# Editing a helical minibinder against a SixA phosphatase

A tryptophan, with its broad, flat double ring, was the most distinctive residue of the site. It sat on a loop of the target, a SixA phosphatase family protein from Gleimia hominis.

Target sequence: MRVVLMRHGEANWGYHDLGRPLTTMGMQQAGFAARHIARYVTEPLLLTSPAARAQQSAQIIAVELGVEPIVMNEIYYGDEDDLCRLVTSFTDPQIVVVGHMPTVLAAAENLVTDEESHRVRAVGGAPATHWIIDRAPNSPTRSGTLVAAGAPTLS

The starting minibinder, 64 residues long: SDIIEFLQRLLRILQRLARANPGGEFARFARRIRRIVLRLLSALYDMEEEERRERERRREDRRN

The predicted pose of the binder on its target:
């Protein structure tokens, strides 16, 4: 199975955290990420945090890929173990998750081998950073391979 | 930052404590605190990125 983990794009400051929207730059970052991800997936299961910034990022991906996002509260409220369990609970061949730091990075590290985890961390955690990971279905954690990654401020 | 590193260490400690007796009242409390800390960390990462972006804009203004 292919799992994509992505941090939402740059967000505005806001009074209510769940309501903080993307900036104009955040929308552009999500657009870059969506186009890059589209090179590696077709019609994935698309999951997002309930936070406005995550849903907006996921909607930009949804338009690019022709799918509809599904809101999963545990992407916002849970930890990296909850996120790994969520992803591994599906049998879909391709899954894209839009979430938050630090959980998307920590989940990505936990899905790949120890050997690969340094490559995952080296990507950083800037807004709209994403990790594309291949793993066998029903495999243990720490067994996957980092296929590609991207950060939207790079040419 | 120092505060992000401190909170990351606190998350690891809380995880170990929750895993020591996973069905107990203490483990449930530790997991609740851990989730609160994760929300704080998410906000701190967002603030760090805003500051980094502001510095980049200032550098671009100077380069002409």
């Amino acid at each position: 199975m292919r799992v994509v983990l992505m941090r939402h794009g740059e967000a505005n400051w806001g009074y209510h955290d769940l309501g903080r929207p993307l900036t104009t730059m955040g929308m552009q970052q999500a657009g870059f990420a969506a186009r890059h991800i589209a090179r590696y997936v077709t019609e994935p299961l698309l999951l997002t945090s309930p936070a406005a910034r995550a849903q907006q990022s996921a909607q930009i991906i949804a338009v690019e890929l022709g799918v509809e996002p599904i809101v999963m509260n545990e992407i916002y409220y849970g930890d990296e173990d909850d996120l790994c369990r969520l992803v591994t609970s599906f049998t879909d061949p391709q899954i894209v998750v839009v979430g938050h730091m630090p959980t998307v990075l920590a989940a990505a590290e936990n899905l790949v081998t120890d050997e690969e985890s340094h490559r995952v961390r080296a990507v950083g955690g800037a807004p709209a950073t994403h990790w594309i990971i291949d793993r066998a279905p029903n495999s243990p954690t720490r067994s996957g391979t980092l296929v590609a990654a991207g950060a939207p401020t790079l040419s | 930052s120092d505060i992000i590193e401190f909170l990351q260490r606190l998350l690891r400690i809380l995880q170990r404590l929750a895993r020591a007796n996973p069905g107990g009242e203490f483990a449930r409390f530790a997991r609740r605190i851990r989730r609160i800390v994760l929300r704080l960390l998410s906000a701190l990462y967002d603030m760090e990125e805003e500051e980094r972006r502001e510095r980049e804009r200032r550098r671009e203004d100077r380069r002409n």

Each step applied one or more edits to the running best. All structures and outcomes here came from a structure prediction model rather than from measurements, and real binding may differ.

## Step 1: Arg39→Thr, Leu41→Ile and Arg53→Lys

All three edits fell in the binder's second helix. The starting design had no reliable placement on the target, so the old residues had no known partners. For this variant, the interface was predicted to bind worse. Its position was also uncertain, leaving no contacts to explain the result, and the edits were dropped.

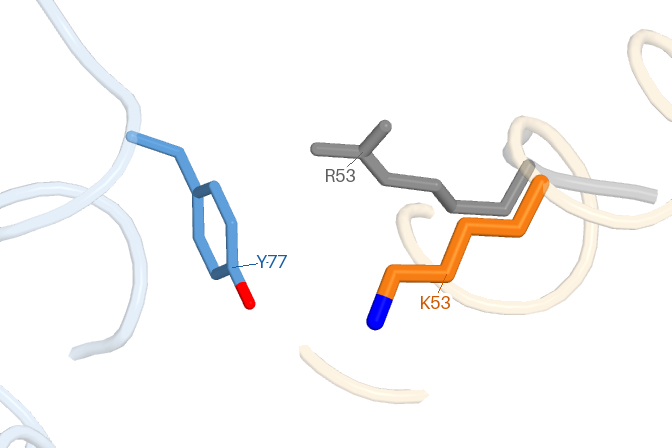
Binder Arg53→Lys near target Tyr77, with the old binder laid onto the new pose, the old side chain in gray, the new one in orange and the target residue in blue. The close-ups each come from a single predicted structure, whose polar contacts are dashed; the discussion ignores those that don't recur across predictions.

## Step 2: Arg39→Gln

This edit replaced a positive side chain on the still unplaced binder with a neutral, polar one. Applied alone, it yielded a looser binder in the prediction. No dependable binding mode emerged to show why, and the starting design stayed.

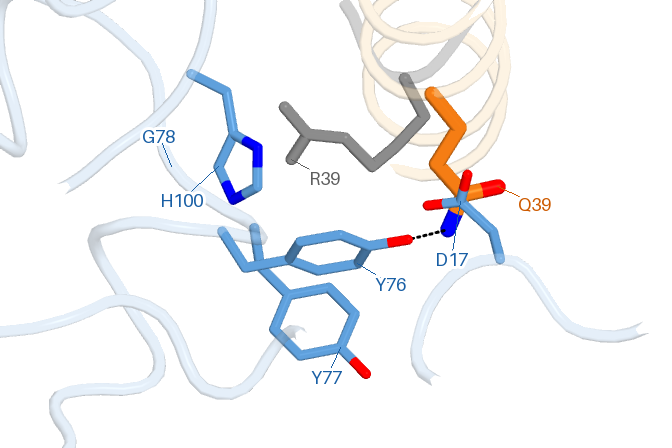
Binder Arg39→Gln with target Asp17, Tyr76, Tyr77, Gly78 and His100.

## Step 3: Arg39→Ser, Tyr45→Val and Asp46→Asn

These edits removed two charges and an aromatic ring from the second helix, none with established contacts. In this variant, the binder's modelled hold on the target was weaker. Its placement was too uncertain to suggest a cause, and it was set aside.

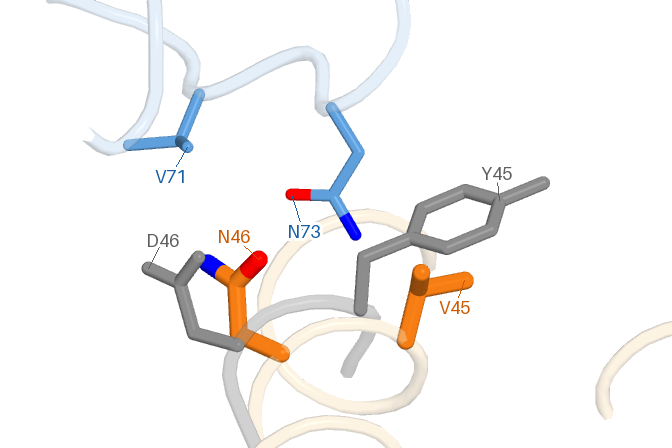
Binder Asp46→Asn and Tyr45→Val with target Val71 and Asn73, the old binder laid onto the new pose.

## Step 4: Arg39→Met

Methionine kept much of the length of binder Arg39, whose partners were still unknown, but none of its charge. Swapped into the running best, it impaired predicted binding. Again there was no trustworthy interface to interpret, and arginine remained.

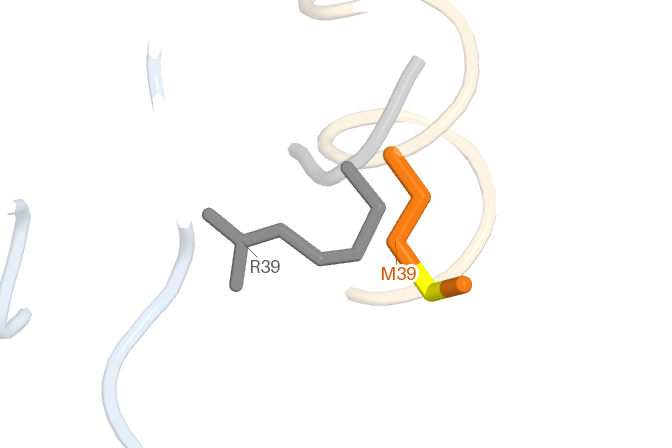
Binder Arg39→Met, with the old binder laid onto the new pose and no target residue close enough to draw.

## Step 5: Gln15→Lys

This edit added a positive charge to the binder's first helix, where Gln15 had no assignable contacts. For the Gln15→Lys variant, the interface was predicted to bind better.

The binder now took up a definite position, with Lys15 forming salt bridges to target Glu80 and Asp81. Pairing with these adjacent acids probably helped locate it on the surface. The edit was carried forward.

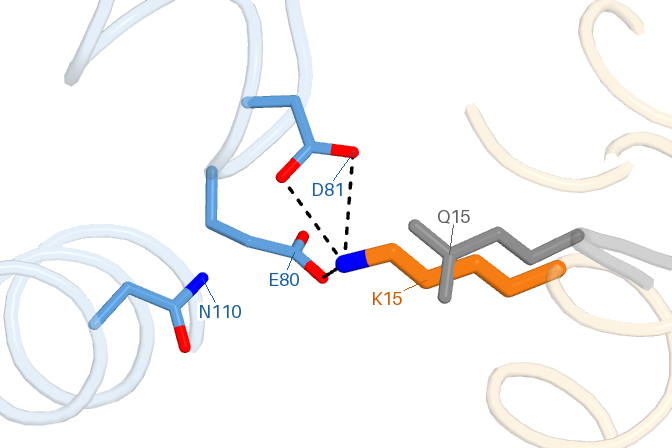
Binder Gln15→Lys with target Glu80, Asp81 and Asn110.

## Step 6: Arg35→Trp

Binder Arg35, in the second helix, only grazed target Tyr77. Applied to this binder, Arg35→Trp yielded looser computed binding, and the placement became uncertain again. A rigid, neutral ring may have suited this acidic stretch of the target less than a flexible positive chain did. Arg35 stayed.

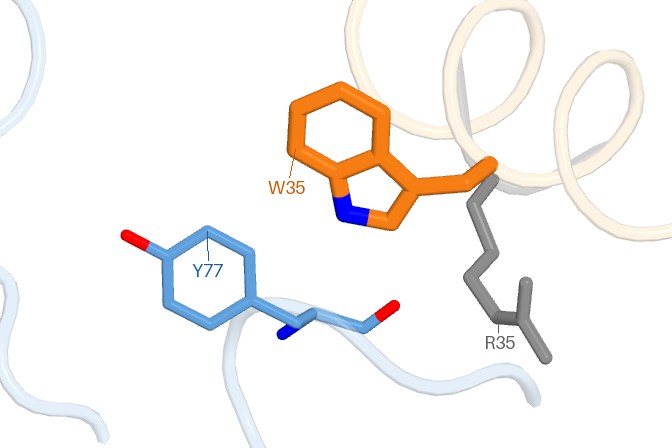
Binder Arg35→Trp beside target Tyr77.

## Step 7: Glu49→Asp

Farther along the second helix, binder Glu49 rested against target Pro127 and lay close to another negative charge, target Glu10. In the Glu49→Asp variant, the binder's predicted hold was stronger.

Shorter by one methylene group, Asp49 kept the proline contact and formed a salt bridge with target Arg7. The same charge at a different reach seemed to trade repulsion for attraction. This became the running best.

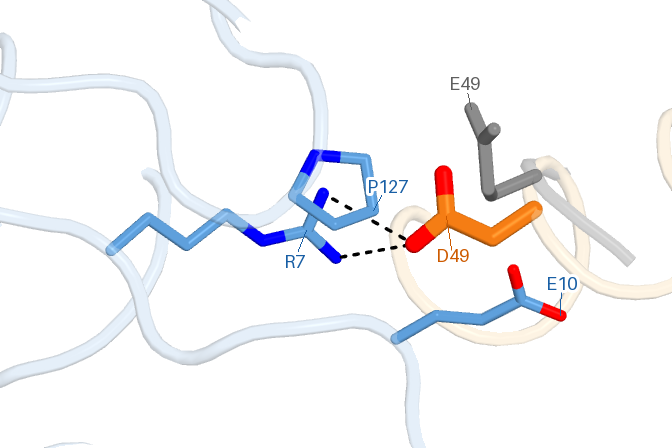
Binder Glu49→Asp with target Arg7, Glu10 and Pro127.

## Step 8: Arg12→Ala, Arg39→Ile and Met47→Lys

Binder Arg12, in the first helix, and Met47, in the second, had no lasting target contacts. Binder Arg39 formed a salt bridge with target Asp17, lay against target Tyr76 and hydrogen bonded to its backbone. It also sat near the target's positive Arg53. Swapped into the running best, the three edits boosted predicted binding, and all were kept.

Ile39 nestled against target Tyr76 and Tyr77, Lys47 leaned on target Trp13, and binder Ser42 gained contact with target His100. Ala12 stayed clear of the interface. Isoleucine may have fitted the tyrosines while relieving charge repulsion, but no edit could be credited alone. Simply removing the charge at position 39 had not helped the starting design.

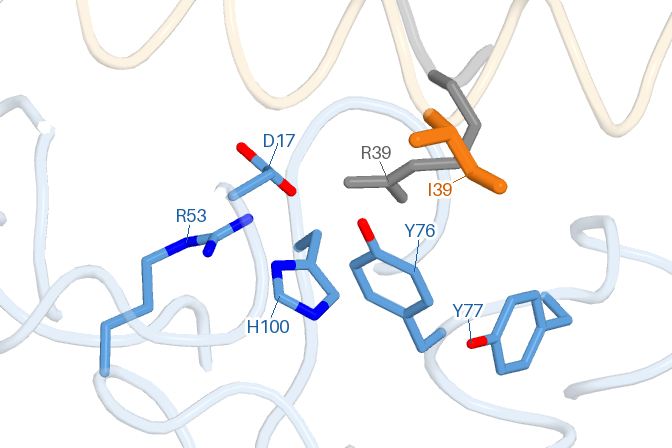
Binder Arg39→Ile with target Asp17, Arg53, Tyr76, Tyr77 and His100.

## Step 9: Leu38→Met, Lys47→Tyr and Glu50→Leu

In the second helix, binder Leu38 touched target Asp79, Pro102 and Thr103. Binder Lys47 and Glu50 both lay against target Trp13, with Glu50 also hydrogen bonding to it. For this variant, the interface was predicted to bind about as well as before.

Met38 lost target Thr103, while Tyr47 met target Trp13 and Arg20, and Leu50 met target Glu10, Asn12 and Trp13. Gains and losses may have cancelled. The running best was unchanged.

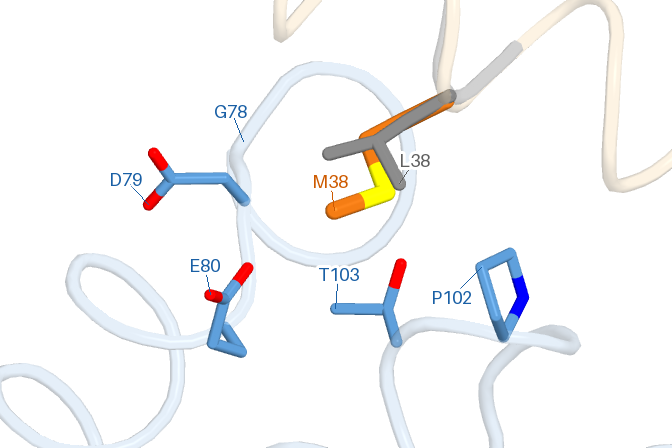
Binder Leu38→Met with target Gly78, Asp79, Glu80, Pro102 and Thr103.

## Step 10: Asp46→Ser

Binder Asp46 reached from the second helix to form salt bridges with target Arg7, Arg20 and Arg53, also pressing against Arg20. Applied to this binder, Asp46→Ser yielded far looser predicted binding.

Ser46 made only a hydrogen bond to target Arg20, and binder Ser42 picked up one to target Arg53. Neutral hydroxyls were apparently a poor substitute for a negative charge among clustered arginines. Asp46 was retained.

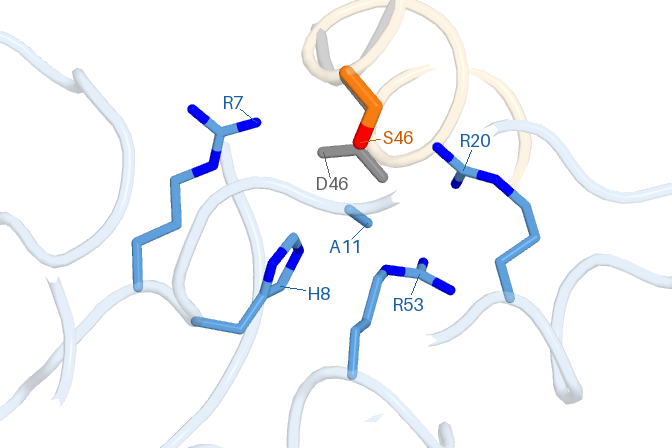
Binder Asp46→Ser with target Arg7, His8, Ala11, Arg20 and Arg53.

## Step 11: Lys15→Arg, Asp46→Glu and Glu50→Asp

Each edit preserved a charge while changing its reach. Binder Lys15 had paired with target Glu80 and Asp81, Asp46 with the target's arginine cluster, and Glu50 with target Trp13. In this variant, the binder's computed hold was far weaker.

It no longer had a reliable placement and was discarded. The result suggested that geometry mattered as well as charge, though the responsible edit could not be singled out.

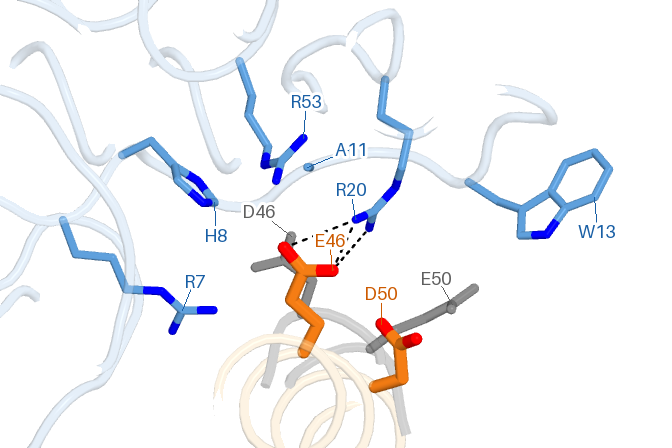
Binder Asp46→Glu and Glu50→Asp with target residues including Arg7, Trp13, Arg20 and Arg53.

## Step 12: Leu41→Gly, Tyr45→Leu and Asp46→Leu

Binder Leu41 rested on target Pro102, Tyr45 covered target Met101 and Pro102, and Asp46 engaged the target's arginines. Swapped into the running best, these edits severely impaired predicted binding.

The variant could not be placed with confidence and was dropped. Losing the charge at position 46 was a plausible cause, given the serine result, though glycine might also have destabilized the helix.

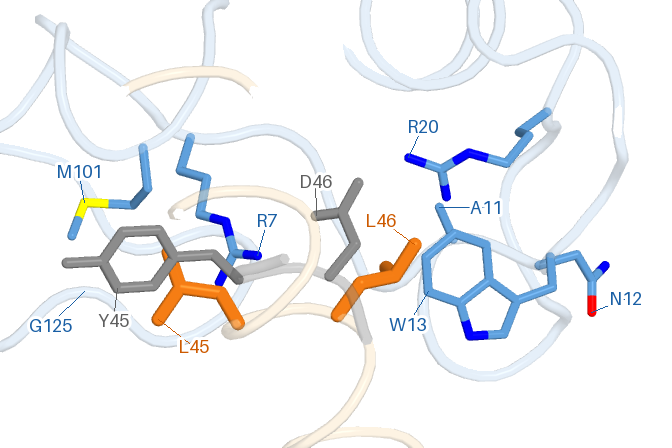
Binder Asp46→Leu and Tyr45→Leu, laid onto the earlier design's pose, with target residues including Arg7, Trp13, Arg20 and Met101.

## Step 13: Tyr45→Gln

This edit replaced the binder ring lying against target Met101 and Pro102 with a smaller amide. For the Tyr45→Gln variant, the interface was expected to bind much the same.

Gln45 only brushed target Arg7, Met101 and Pro102. Meanwhile, binder Ser42 traded its contact with target His100 for a hydrogen bond to the backbone of target Met101. Either the ring contributed little or the new bond compensated. Tyr45 stayed.

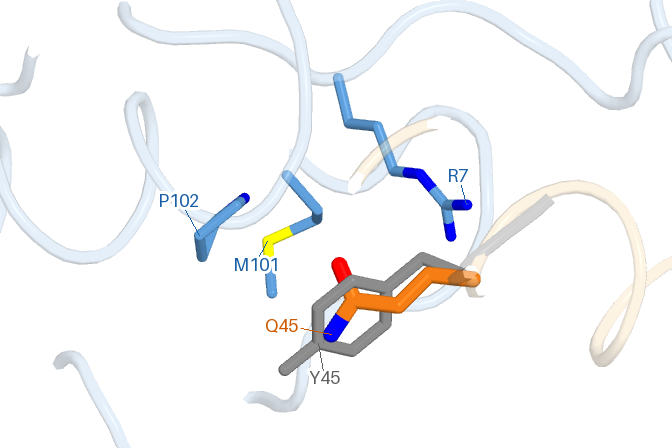
Binder Tyr45→Gln with target Arg7, Met101 and Pro102.

## Step 14: Glu50→Leu

Binder Glu50 lay against target Trp13 and hydrogen bonded to it. Applied on its own, Glu50→Leu yielded a tighter binder in the prediction, and the edit was kept.

Leu50 gave up the hydrogen bond but fitted against target Glu10, Asn12 and Trp13, while binder Ala43 also came to touch the tryptophan. Leucine probably covered this loop better and removed a negative charge near target Glu10. The same edit had appeared in step 9, where its companions seem to have masked the benefit.

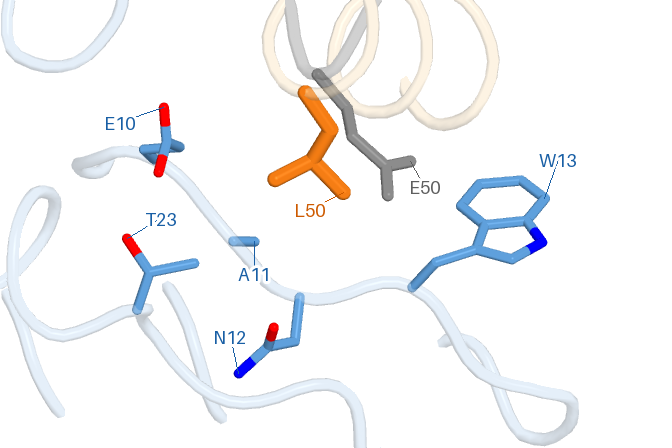
Binder Glu50→Leu with target Glu10, Ala11, Asn12, Trp13 and Thr23.

## Step 15: Asp46→Tyr

Binder Asp46 still bridged target Arg7, Arg20 and Arg53. In the Asp46→Tyr variant, the binder's predicted hold was far weaker.

No clear binding mode survived, and the edit was rejected. Small serine and bulky tyrosine had now each fared badly as single edits, pointing to the missing charge as the shared problem.

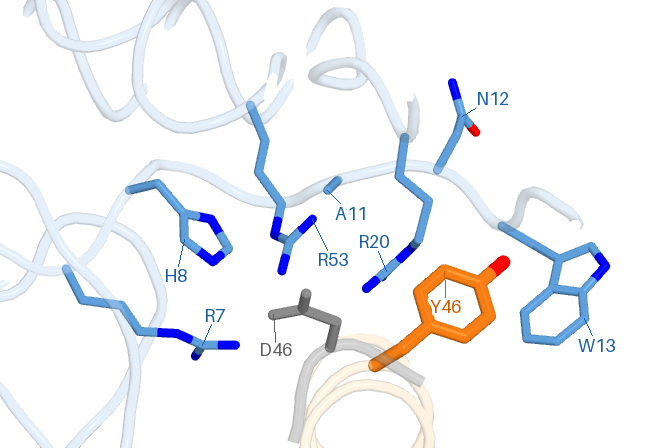
Binder Asp46→Tyr with target residues including Arg7, Trp13, Arg20 and Arg53.

## Step 16: Ser42→Ala, Ala43→Gln and Arg53→His

Along the second helix, binder Ser42 touched target His100 and Ala43 touched target Trp13. The binder's own Arg53 lay against target Glu10 and Met25, forming a salt bridge with the glutamate. Swapped into the running best, the edits left predicted binding about level.

Ala42 skimmed target His100 and Met101, and Gln43 reached target Asp17. His53 kept both neighbours, with a hydrogen bond replacing the salt bridge. These may have been roughly even trades, and none was adopted.

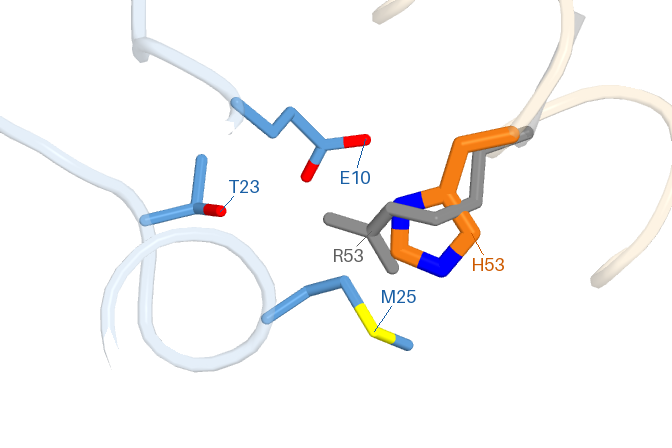
Binder Arg53→His with target Glu10, Thr23 and Met25.

## Step 17: Arg53→His

Here only binder Arg53, the partner of target Glu10 and Met25, was changed. For the Arg53→His variant, the modelled interface bound about the same.

His53 again touched both and hydrogen bonded to target Glu10, while binder Asp46 gained a hydrogen bond to target His8. The salt bridge seemed replaceable when packing and a polar contact remained. The running best kept arginine.

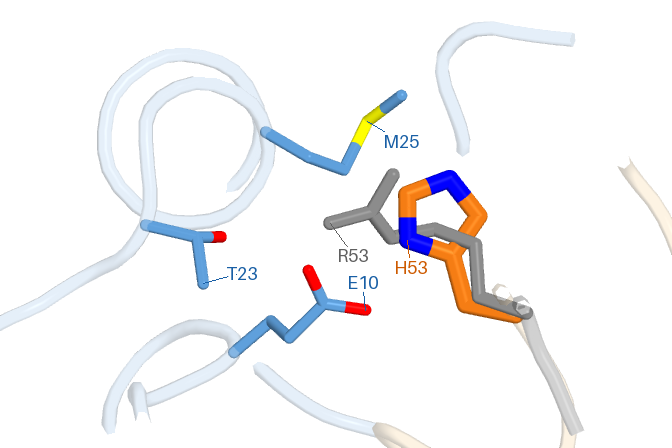
The single binder edit Arg53→His with target Glu10, Thr23 and Met25.

## Step 18: Ala43→Gln

The methyl group of binder Ala43 sat against target Trp13. Applied to this binder, Ala43→Gln yielded a design predicted to be roughly equivalent to the running best.

Gln43 kept the tryptophan contact and also reached target Asp17. The position apparently had room for a longer side chain but gained little from one, and alanine stayed.

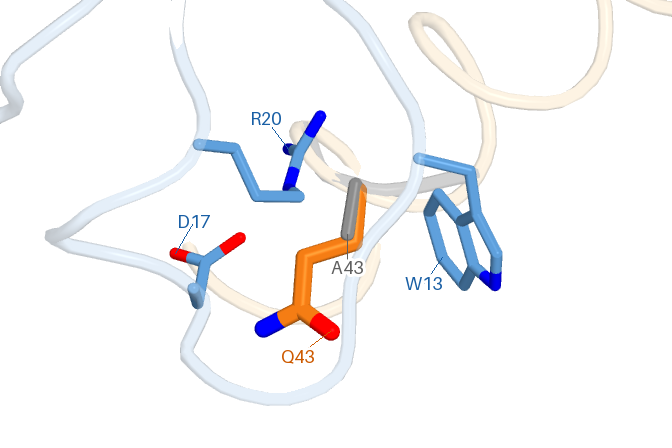
Binder Ala43→Gln with target Trp13, Asp17 and Arg20.

## The resulting design

The overall best was the design from step 14, predicted to bind far better than the start and with a confidently modelled interface. It carried Arg12→Ala, Gln15→Lys, Arg39→Ile, Met47→Lys, Glu49→Asp and Glu50→Leu.

Final sequence: SDIIEFLQRLLAILKRLARANPGGEFARFARRIRRIVLILLSALYDKEDLERRERERRREDRRN

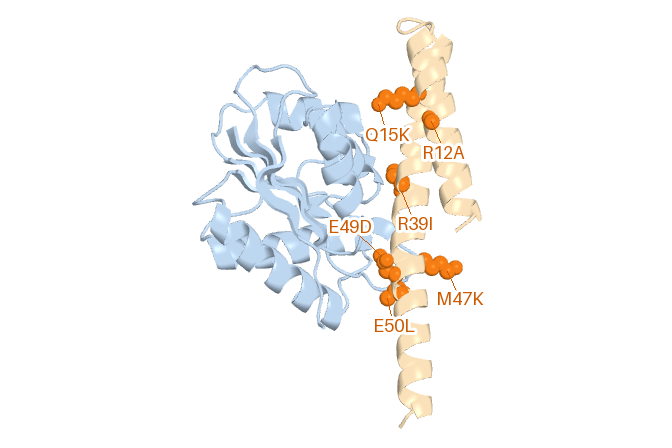
The whole final complex, with the target in pale blue, the binder in pale orange and the side chains that differ from the start as orange spheres.

## What this target wanted from a binder

Above all, the predictions favored aspartate at binder position 46, facing target Arg7, Arg20 and Arg53. Beside it, they preferred aspartate to glutamate at position 49, where the shorter acid paired with target Arg7.

At the target's acidic patch, they favored positive side chains. Binder Lys15 paired with target Glu80 and Asp81, and in the final model Arg35 paired with target Asp82. Binder Arg34, never edited, bridged target Asp79 and Glu80.

Around these charges, the predictions favored nonpolar packing, most clearly leucine at binder position 50 against the target's Trp13 loop. Binder Ile39 met target Tyr76 and Tyr77, although its benefit was never isolated, and binder Leu38, Leu41 and Tyr45 gathered around target Pro102. There was some freedom on the binder too, with glutamine tolerated at 43 or 45 and histidine at 53.

The predictions argued against replacing binder Asp46 or putting tryptophan at position 35. They also warned against assuming that edits are harmless because they preserve charge, since both the sign of a charge and its reach appeared to matter on this surface.